Interviewer: The site on our target, a KTSC domain-containing protein from the Rhizobium/Agrobacterium group, mixes greasy side chains with arginines and asparagines. How does an antibody Fv cover such a surface when some groups favor burial and others favor water?

The target sequence is: MPDYLQCREAGEAGWELMRIHLRSKLIDSIEYDEMSFRMTVFMSNGQVREFCEVPVVVIADLCDASSPGNYYMRAIRNRYPAP

The starting heavy chain (HC) and light chain (LC) variable domains are: VH: EVQLVQSGAEVKKPGSSVKVSCKASGGSFGSPLISWVRQAPGQGLEWMGGINIIFGITNYAQKFQGRVTITADESTSTAYMELSSLRSEDTAVYYCAREADLDGYYDIWGQGTLVTVSS VL: NFMLTQPHSVSESPGKTVTISCTRSSGSIDNYYVYWYQQRPGSAPTTVIYRNDERPSGVPDRFSGSIDSSSNSASLTISGLKTEDEADYYCQSFDFFGDPEVFGGGTKLTVL

This is the structural model for those sequences.
């Protein structure tokens, strides 16, 4: 699995948030803004969750997880502030 | 080695509130994630809610939403669970438990606090 | 919301093997880790299995966990039963879109 830096798909996503696609039946993709520490989770059912104050290491761990859906449920959901 | 020490047993009247404490006797919880689980006499385990003590983020089971408040005091390494509007069916042993980081299981449990609700 | 259904009780003789089931009512069990807890009378629970089939340090390898996708269930298997294994056992799991933590109803294991 690629690490955080290798998960970046568009090298010129300038002002746009970096979108990272995950291998998960439950999570389609995430967006992470390194300047604001904000993460947006795009779920397979079309729902969207937003989180604040998310350290970059959490993004790397999510990208490297063997089960990103379980990692999200254990380590992210209800663990970081919402906007 | 962390141990979780809970406050003593309480007898309460219906309609009142109870606040149970959970102190990390080793000086620190060692993990930010503390949950509260109760067990009525002769019954199974029931998750009530939890707290991330770093951010103060709480999460409550739908059944207890509006009646439970979970807080923590970092300076004393103590978490609290307050249950209001007590009913006789709230008679139970209340446990605090530390969630192991990233593994999602409870690796350390308090000894339990019996709360009896009776007239 | 989903439920985790366990048999109310199971019994078996010392030295034998017992399996305790935990059936998930909705959502595929393949998507949600299962955890198992042991509770002896008068004591707080302790974890014997996490993340479907892993053991915390100090838990004997005669405790094992497994998942059966076809029945949408998890199992705790205890081989070489000992009298100290007599306890209540609870499964626990999560839901992505519902309540975050749910326990099964519990199973009383009697070792004859």
């Amino acid at each position: 699995m690629p690490d955080y830096l290798q998960c970046r798909e568009a090298g010129e996503a300038g002002w746009e948030l970096m979108r990272i696609h995950l291998r998960s039946k439950l999570i389609d993709s995430i967006e992470y803004d390194e300047m604001s520490f904000r993460m947006t989770v795009f779920m397979s059912n079309g729902q969207v969750r937003e989180f604040c104050e998310v350290p970059v290491v959490v993004i790397a761990d999510l990208c490297d997880a063997s089960s990103p859906g379980n990692y999200y449920m254990r380590a992210i959901r209800n663990r970081y502030p919402a906007p | 080695e962390v141990q979780l020490v809970q406050s003593g047993a309480e007898v309460k009247k219906p309609g009142s509130s109870v606040k149970v404490s959970c102190k990390a006797s080793g000086g620190s919880f060692g993990s930010p994630l503390i949950s509260w689980v109760r067990q009525a006499p002769g019954q199974g385990l029931e998750w009530m809610g939890g707290i991330n003590i770093i951010f103060g983020i709480t999460n409550y089971a739908q059944k207890f939403q509006g009646r439970v408040t979970i807080t923590a005091d970092e300076s004393t390494s103590t978490a609290y669970m307050e249950l209001s509007s007590l009913r006789s069916e709230d008679t139970a042993v209340y446990y605090c438990a530390r969630e192991a980081d990233l593994d999602g299981y409870y690796d350390i449990w308090g000894q339990g606090t019996l709360v009896t609700v009776s007239s | 919301n989903f439920m985790l259904t366990q048999p109310h009780s199971v019994s078996e003789s010392p030295g034998k093997t017992v399996t305790i089931s935990c059936t998930r009512s909705s959502g595929s069990i393949d998507n949600y880790y299962v955890y198992w807890y042991q509770q002896r009378p008068g004591s707080a629970p302790t974890t014997v299995i996490y993340r479907n089939d892993e053991r915390p340090s100090g838990v004997p390898d005669r405790f094992s966990g497994s998942i059966d996708s076809s029945s949408n269930s998890a199992s705790l298997t205890i081989s070489g039963l000992k009298t100290e294994d007599e306890a209540d056992y609870y499964c626990q799991s999560f839901d992505f879109f519902g309540d975050p933590e749910v326990f099964g109803g519990g199973t009383k294991l009697t070792v004859l």

Designer: We can take it one mutation at a time, numbering sequentially along each chain. Nothing here is measured: the structures and outcomes are all computed predictions.

Interviewer: Would swapping the starting design for the LC Y32L variant improve our hit?

Designer: Yes, a large predicted improvement, and it becomes the running best. In CDR-L1, tyrosine only grazes target Leu26 and Asn70, whereas leucine settles against both and against Gly69. LC Asn31 and Phe97 also gain contact with target Leu26, and Phe97 adds a backbone hydrogen bond to target Gln47, though CDR-H2 gives up some contacts. The smaller hydrophobic side chain probably lets the LC loops seat more closely.

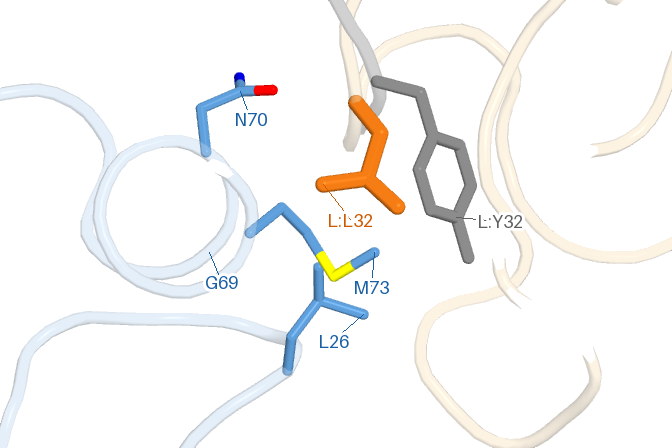
LC Y32L beside target Leu26, Gly69, Asn70 and Met73, with the old side chain gray, the new one orange and target residues blue. Dashes in these pictures mark polar contacts in a single prediction; only those that persist from model to model count as bonds in the text.

Interviewer: Would LC L32E be preferred over that running best?

Designer: No, leucine is predicted to bind far better. With glutamate there is no reliable pose to inspect. My inference is that a carboxylate is costly to bury beside target Leu26 and Gly69, where leucine fits.

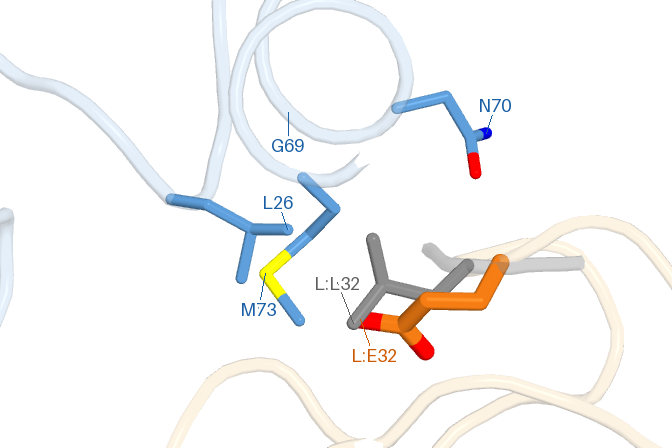
LC L32E with target Leu26, Gly69, Asn70 and Met73.

Interviewer: For HC F55D, which way does binding move?

Designer: Sharply downward, in the prediction. This CDR-H2 phenylalanine rests against target Arg79 and Pro81. The aspartate variant cannot be placed with confidence, but it seems that a negative charge near the arginine is no substitute for nonpolar surface.

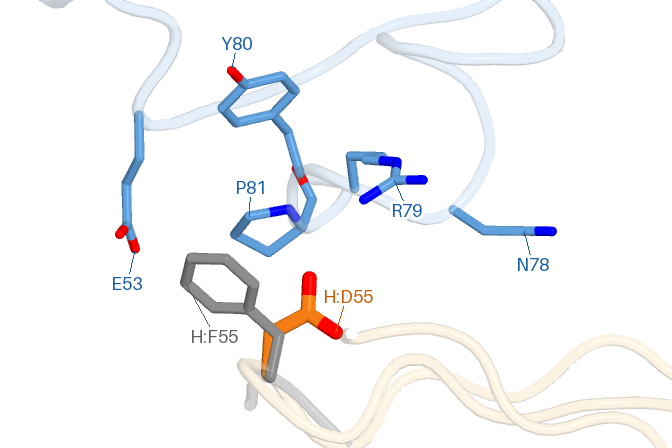
HC F55D laid onto the running best's pose, with target Glu53, Arg79, Tyr80 and Pro81.

Interviewer: Would switching to HC L33K improve our hit?

Designer: No, a large predicted setback. Leucine in CDR-H1 lies against target Arg79, while lysine only brushes Asn78, and the pose shifts. Putting a positive charge beside an arginine plausibly turns a packing contact into repulsion.

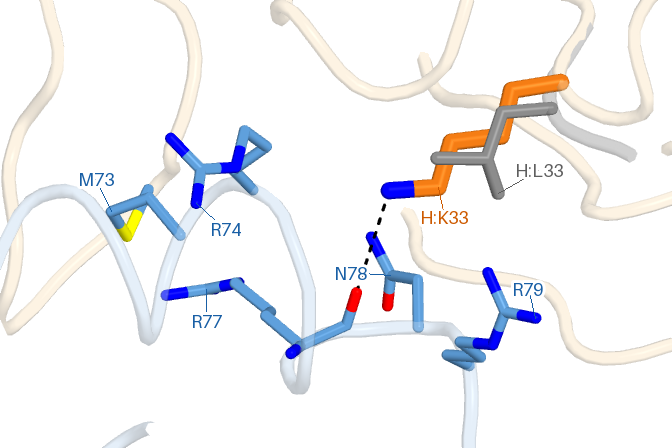
HC L33K with target Arg74, Arg77, Asn78 and Arg79.

Interviewer: Would LC L32D be preferred for engaging the target?

Designer: No, the running best is expected to bind better. Aspartate forms a salt bridge with target Arg74, which LC Tyr35 and Phe94 also engage. But leucine's packing on target Leu26, Gly69 and Asn70 disappears, as does the backbone hydrogen bond from LC Tyr33 to Asn70. Both acids fall short here, suggesting that the snug nonpolar fit is worth more than a charge pair.

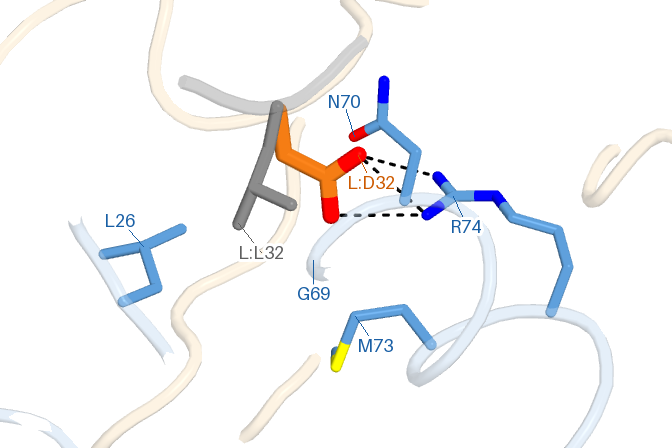
LC L32D with target Leu26, Gly69, Asn70 and Arg74.

Interviewer: What is the direction of any change with HC I57P?

Designer: Downward: modelled binding deteriorates. Isoleucine in CDR-H2 fits against target Asn78, Tyr80 and Pro81, and proline hardly reaches them. Its ring folds back onto the backbone, which likely costs reach and may also constrain the loop.

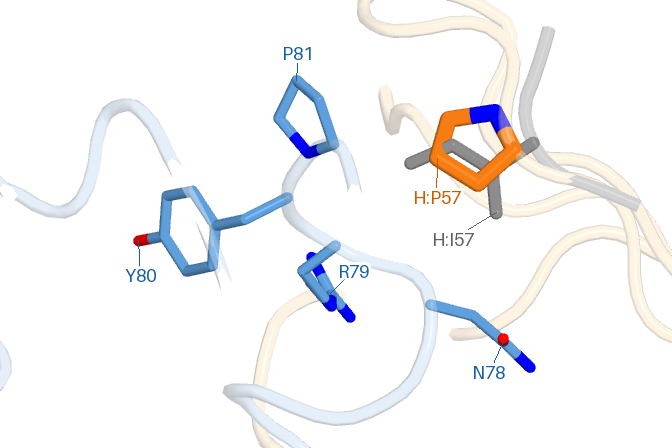
HC I57P with target Asn78, Arg79, Tyr80 and Pro81.

Interviewer: Would trading the running best for HC G104D help?

Designer: No, it is predicted to be a lateral change. The CDR-H3 glycine has no steady contact, and aspartate leans on target Arg74. Opposite charges meet without an evident salt bridge or benefit, so glycine stays.

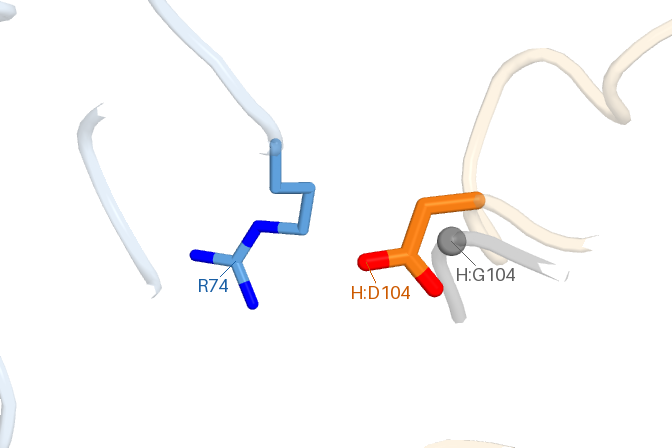
HC G104D with target Arg74.

Interviewer: Would LC D95T be preferred over the running best?

Designer: No, the running best has far better predicted binding. This CDR-L3 aspartate has no steady target contact in the running best, and threonine yields no trustworthy pose, so contacts don't explain the result. Aspartate may help shape the loop carrying LC Phe96 and Phe97.

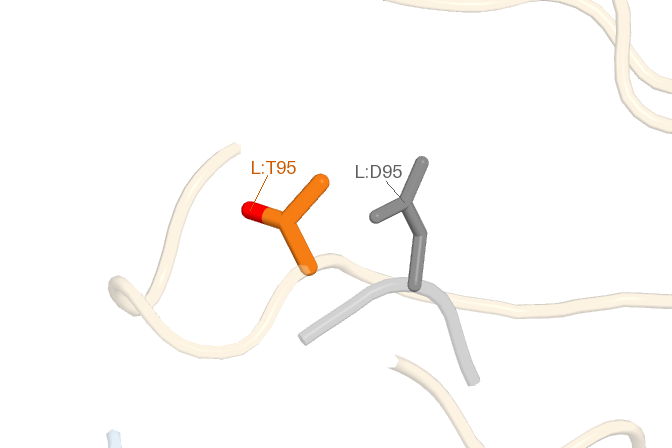
LC D95T, with no target residue close enough to draw.

Interviewer: Does HC P32Q move binding in either direction?

Designer: No directional change is predicted. Proline and glutamine both merely skim target Arg79 from CDR-H1. HC Ile57 loses its packing on target Asn78, with no clear cost. The position looks peripheral, and proline stays.

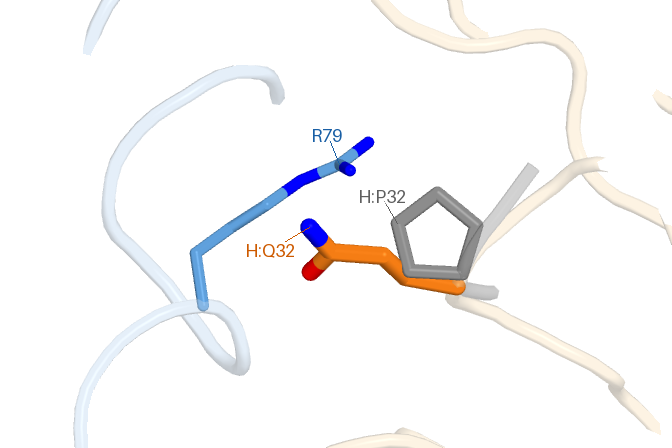
HC P32Q with target Arg79.

Interviewer: Would swapping in LC F94I improve our hit?

Designer: No, a predicted setback. Either side chain meets target Met73 from CDR-L3. With isoleucine, however, HC Ile57 loses contact with target Pro81, and LC Phe97 loses its backbone hydrogen bond to target Gln47. The flat ring may help position the wider interface in a way the branched side chain cannot.

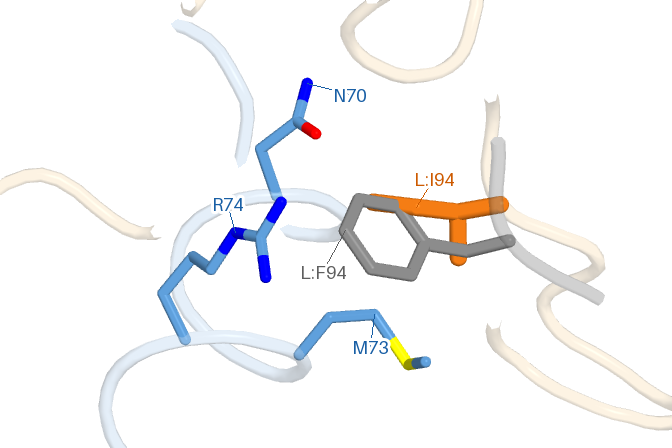
LC F94I with target Asn70, Met73 and Arg74.

Interviewer: Would HC F55W be the preferred binder?

Designer: No, neither is predicted to bind better. Tryptophan keeps the contact with target Pro81, reaches Glu53, and replaces packing on Arg79 with a hydrogen bond to its backbone. That appears to be an even exchange, so phenylalanine remains.

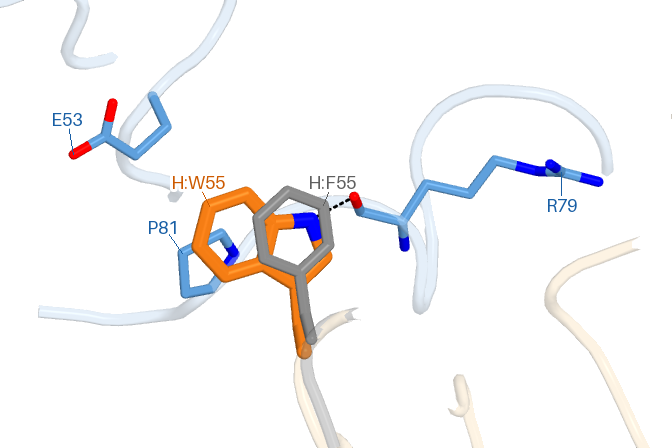
HC F55W with target Glu53, Arg79 and Pro81.

Interviewer: For LC F97L, which way does binding go?

Designer: Steeply downward, as modelled. This CDR-L3 phenylalanine contacts target Leu26, Met43 and Asn45, with a backbone hydrogen bond to Gln47. Leucine manages only a glancing touch on Asn45. Contacts also vanish between HC Ile57 and target Asn78, and between LC Phe96 and target Gly69. Being hydrophobic is apparently insufficient here without the ring's reach and breadth.

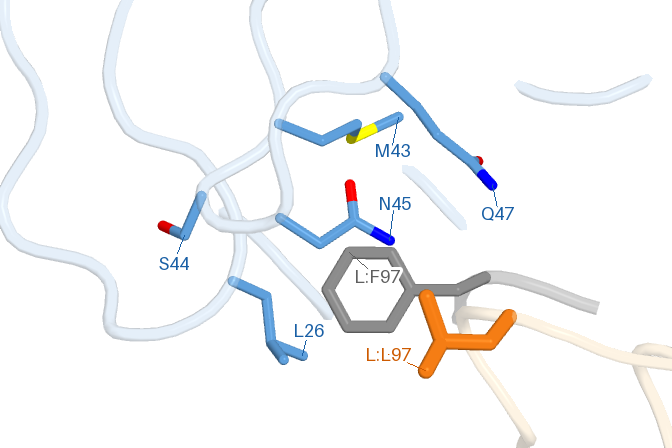
LC F97L with target Leu26, Met43, Asn45 and Gln47.

Interviewer: Would replacing the running best with LC N31D improve our hit?

Designer: Yes, a predicted improvement, carried forward alongside LC Y32L. Both residues lie against target Leu26 from CDR-L1. LC Leu32 gains contact with target Met73, while LC Phe97 loses its backbone hydrogen bond to target Gln47. Aspartate keeps nearly the same shape and adds a negative charge, so attraction to nearby target Lys25 is a plausible reason.

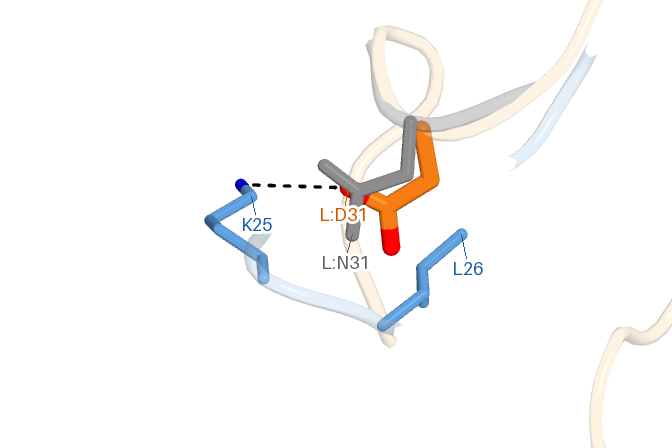
LC N31D with target Lys25 and Leu26.

Interviewer: Would HC L102Y be preferred over this new running best?

Designer: No, their predicted binding is about equal. Tyrosine keeps this CDR-H3 position's backbone hydrogen bond to target Arg74 and adds packing on Ala75 and Arg79. The extra contact brings no clear advantage, for reasons the contacts don't reveal, and leucine stays.

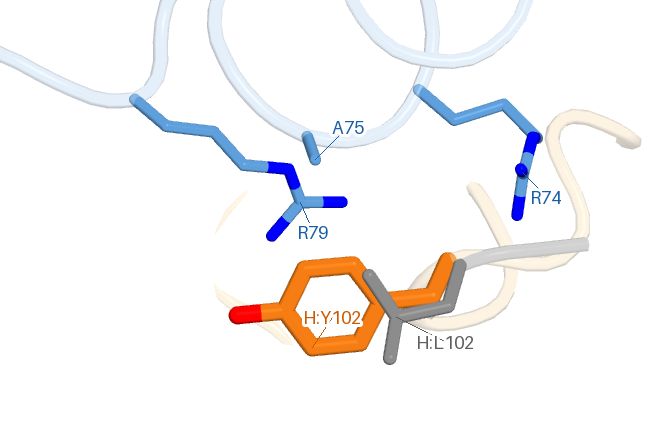
HC L102Y with target Arg74, Ala75 and Arg79.

Interviewer: What direction does binding take with HC N59T?

Designer: It stays level in the prediction. The CDR-H2 asparagine lightly touches target Arg77 and Asn78, while threonine hydrogen bonds to Asn78. Such a bond may simply replace one with water, and the mutation is not kept.

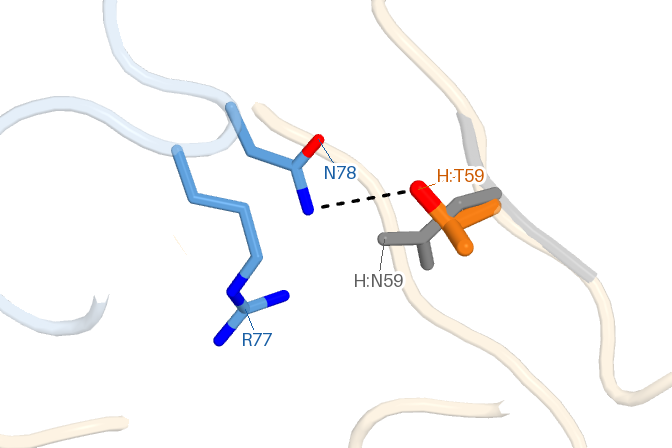
HC N59T with target Arg77 and Asn78.

Interviewer: Would changing to LC F96L improve the hit?

Designer: No, the computed change is lateral, so phenylalanine stays. From CDR-L3, its ring nestles among target Leu26, Ile27, Met43, Gly69, Tyr72 and Met73. Leucine loses Ile27 and Gly69 but keeps the rest and adds a backbone hydrogen bond to target Arg49, while LC Phe97 regains its bond to target Gln47. Those gains may offset the smaller side chain.

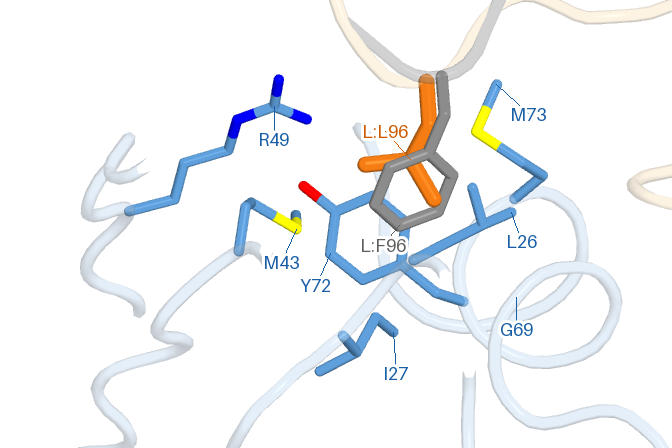
LC F96L with target Leu26, Ile27, Met43, Arg49, Tyr72 and Met73.

Interviewer: Would LC P100E be preferred for engaging the target?

Designer: Yes, it is predicted to bind better and becomes the running best. Proline in CDR-L3 rests on target Arg77, yet glutamate scarcely touches it, so direct contact doesn't explain the gain. Elsewhere, LC Phe96 and Phe97 gain backbone hydrogen bonds to target Arg49 and Gln47, respectively, and HC Leu33 reaches target Asn78, though LC Leu32 loses target Met73. Removing proline may let the loop settle, and the added charge may suit this basic surface.

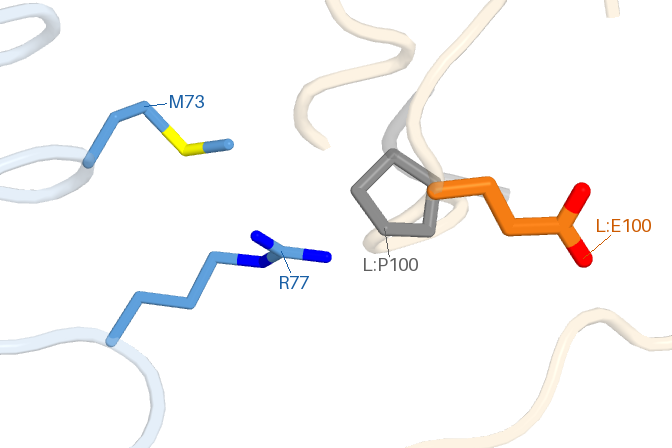
LC P100E with target Met73 and Arg77.

Interviewer: For HC F55I, which way does binding move?

Designer: Neither way, as predicted, and phenylalanine is retained. Isoleucine keeps the contact with target Arg79 and exchanges Pro81 for Tyr80. Taken with tryptophan and aspartate, this suggests the position needs hydrophobic bulk but not necessarily a ring.

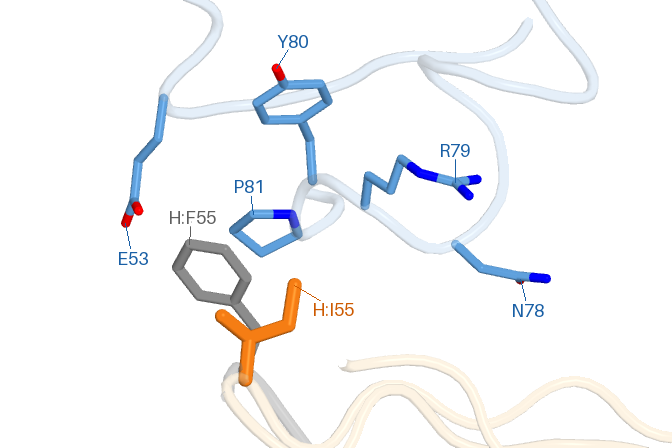
HC F55I with target Arg79, Tyr80 and Pro81.

Interviewer: Which design is best overall?

Designer: LC Y32L+N31D+P100E, with the HC unchanged. It is predicted to bind far better than the start, and its interface is modelled with confidence.

Its sequence is: VH: EVQLVQSGAEVKKPGSSVKVSCKASGGSFGSPLISWVRQAPGQGLEWMGGINIIFGITNYAQKFQGRVTITADESTSTAYMELSSLRSEDTAVYYCAREADLDGYYDIWGQGTLVTVSS VL: NFMLTQPHSVSESPGKTVTISCTRSSGSIDDLYVYWYQQRPGSAPTTVIYRNDERPSGVPDRFSGSIDSSSNSASLTISGLKTEDEADYYCQSFDFFGDEEVFGGGTKLTVL

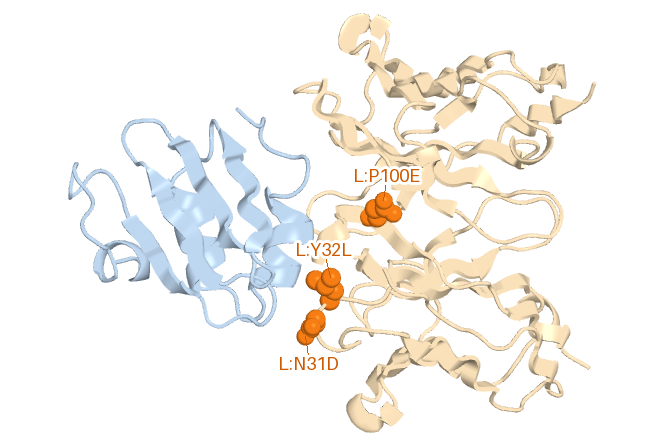
The whole final complex, with the target pale blue, the binder pale orange and the side chains of LC Y32L+N31D+P100E as orange spheres.

Interviewer: So what does this target want from a binder?

Designer: The predictions favor hydrophobic LC side chains over the patch around target Leu26, Met43 and Met73. That means leucine at LC 32, phenylalanine at LC 94 and especially LC 97, and either phenylalanine or leucine at LC 96. Along target Asn78 to Pro81, they favor HC Leu33, HC Ile57 and a bulky nonpolar residue at HC 55.

Around that packing, they favor well-placed acids. In the final model, LC Asp31 pairs with target Lys25, LC Asp99 and Glu101 with target Arg77, and HC Glu99 with target Arg79. LC Asp95 and Glu100 are favored too, perhaps through loop shape.

They argue against charge at the packing positions LC 32, HC 33 and HC 55, against proline at HC 57, and against assuming that an extra contact at the edge makes a better binder.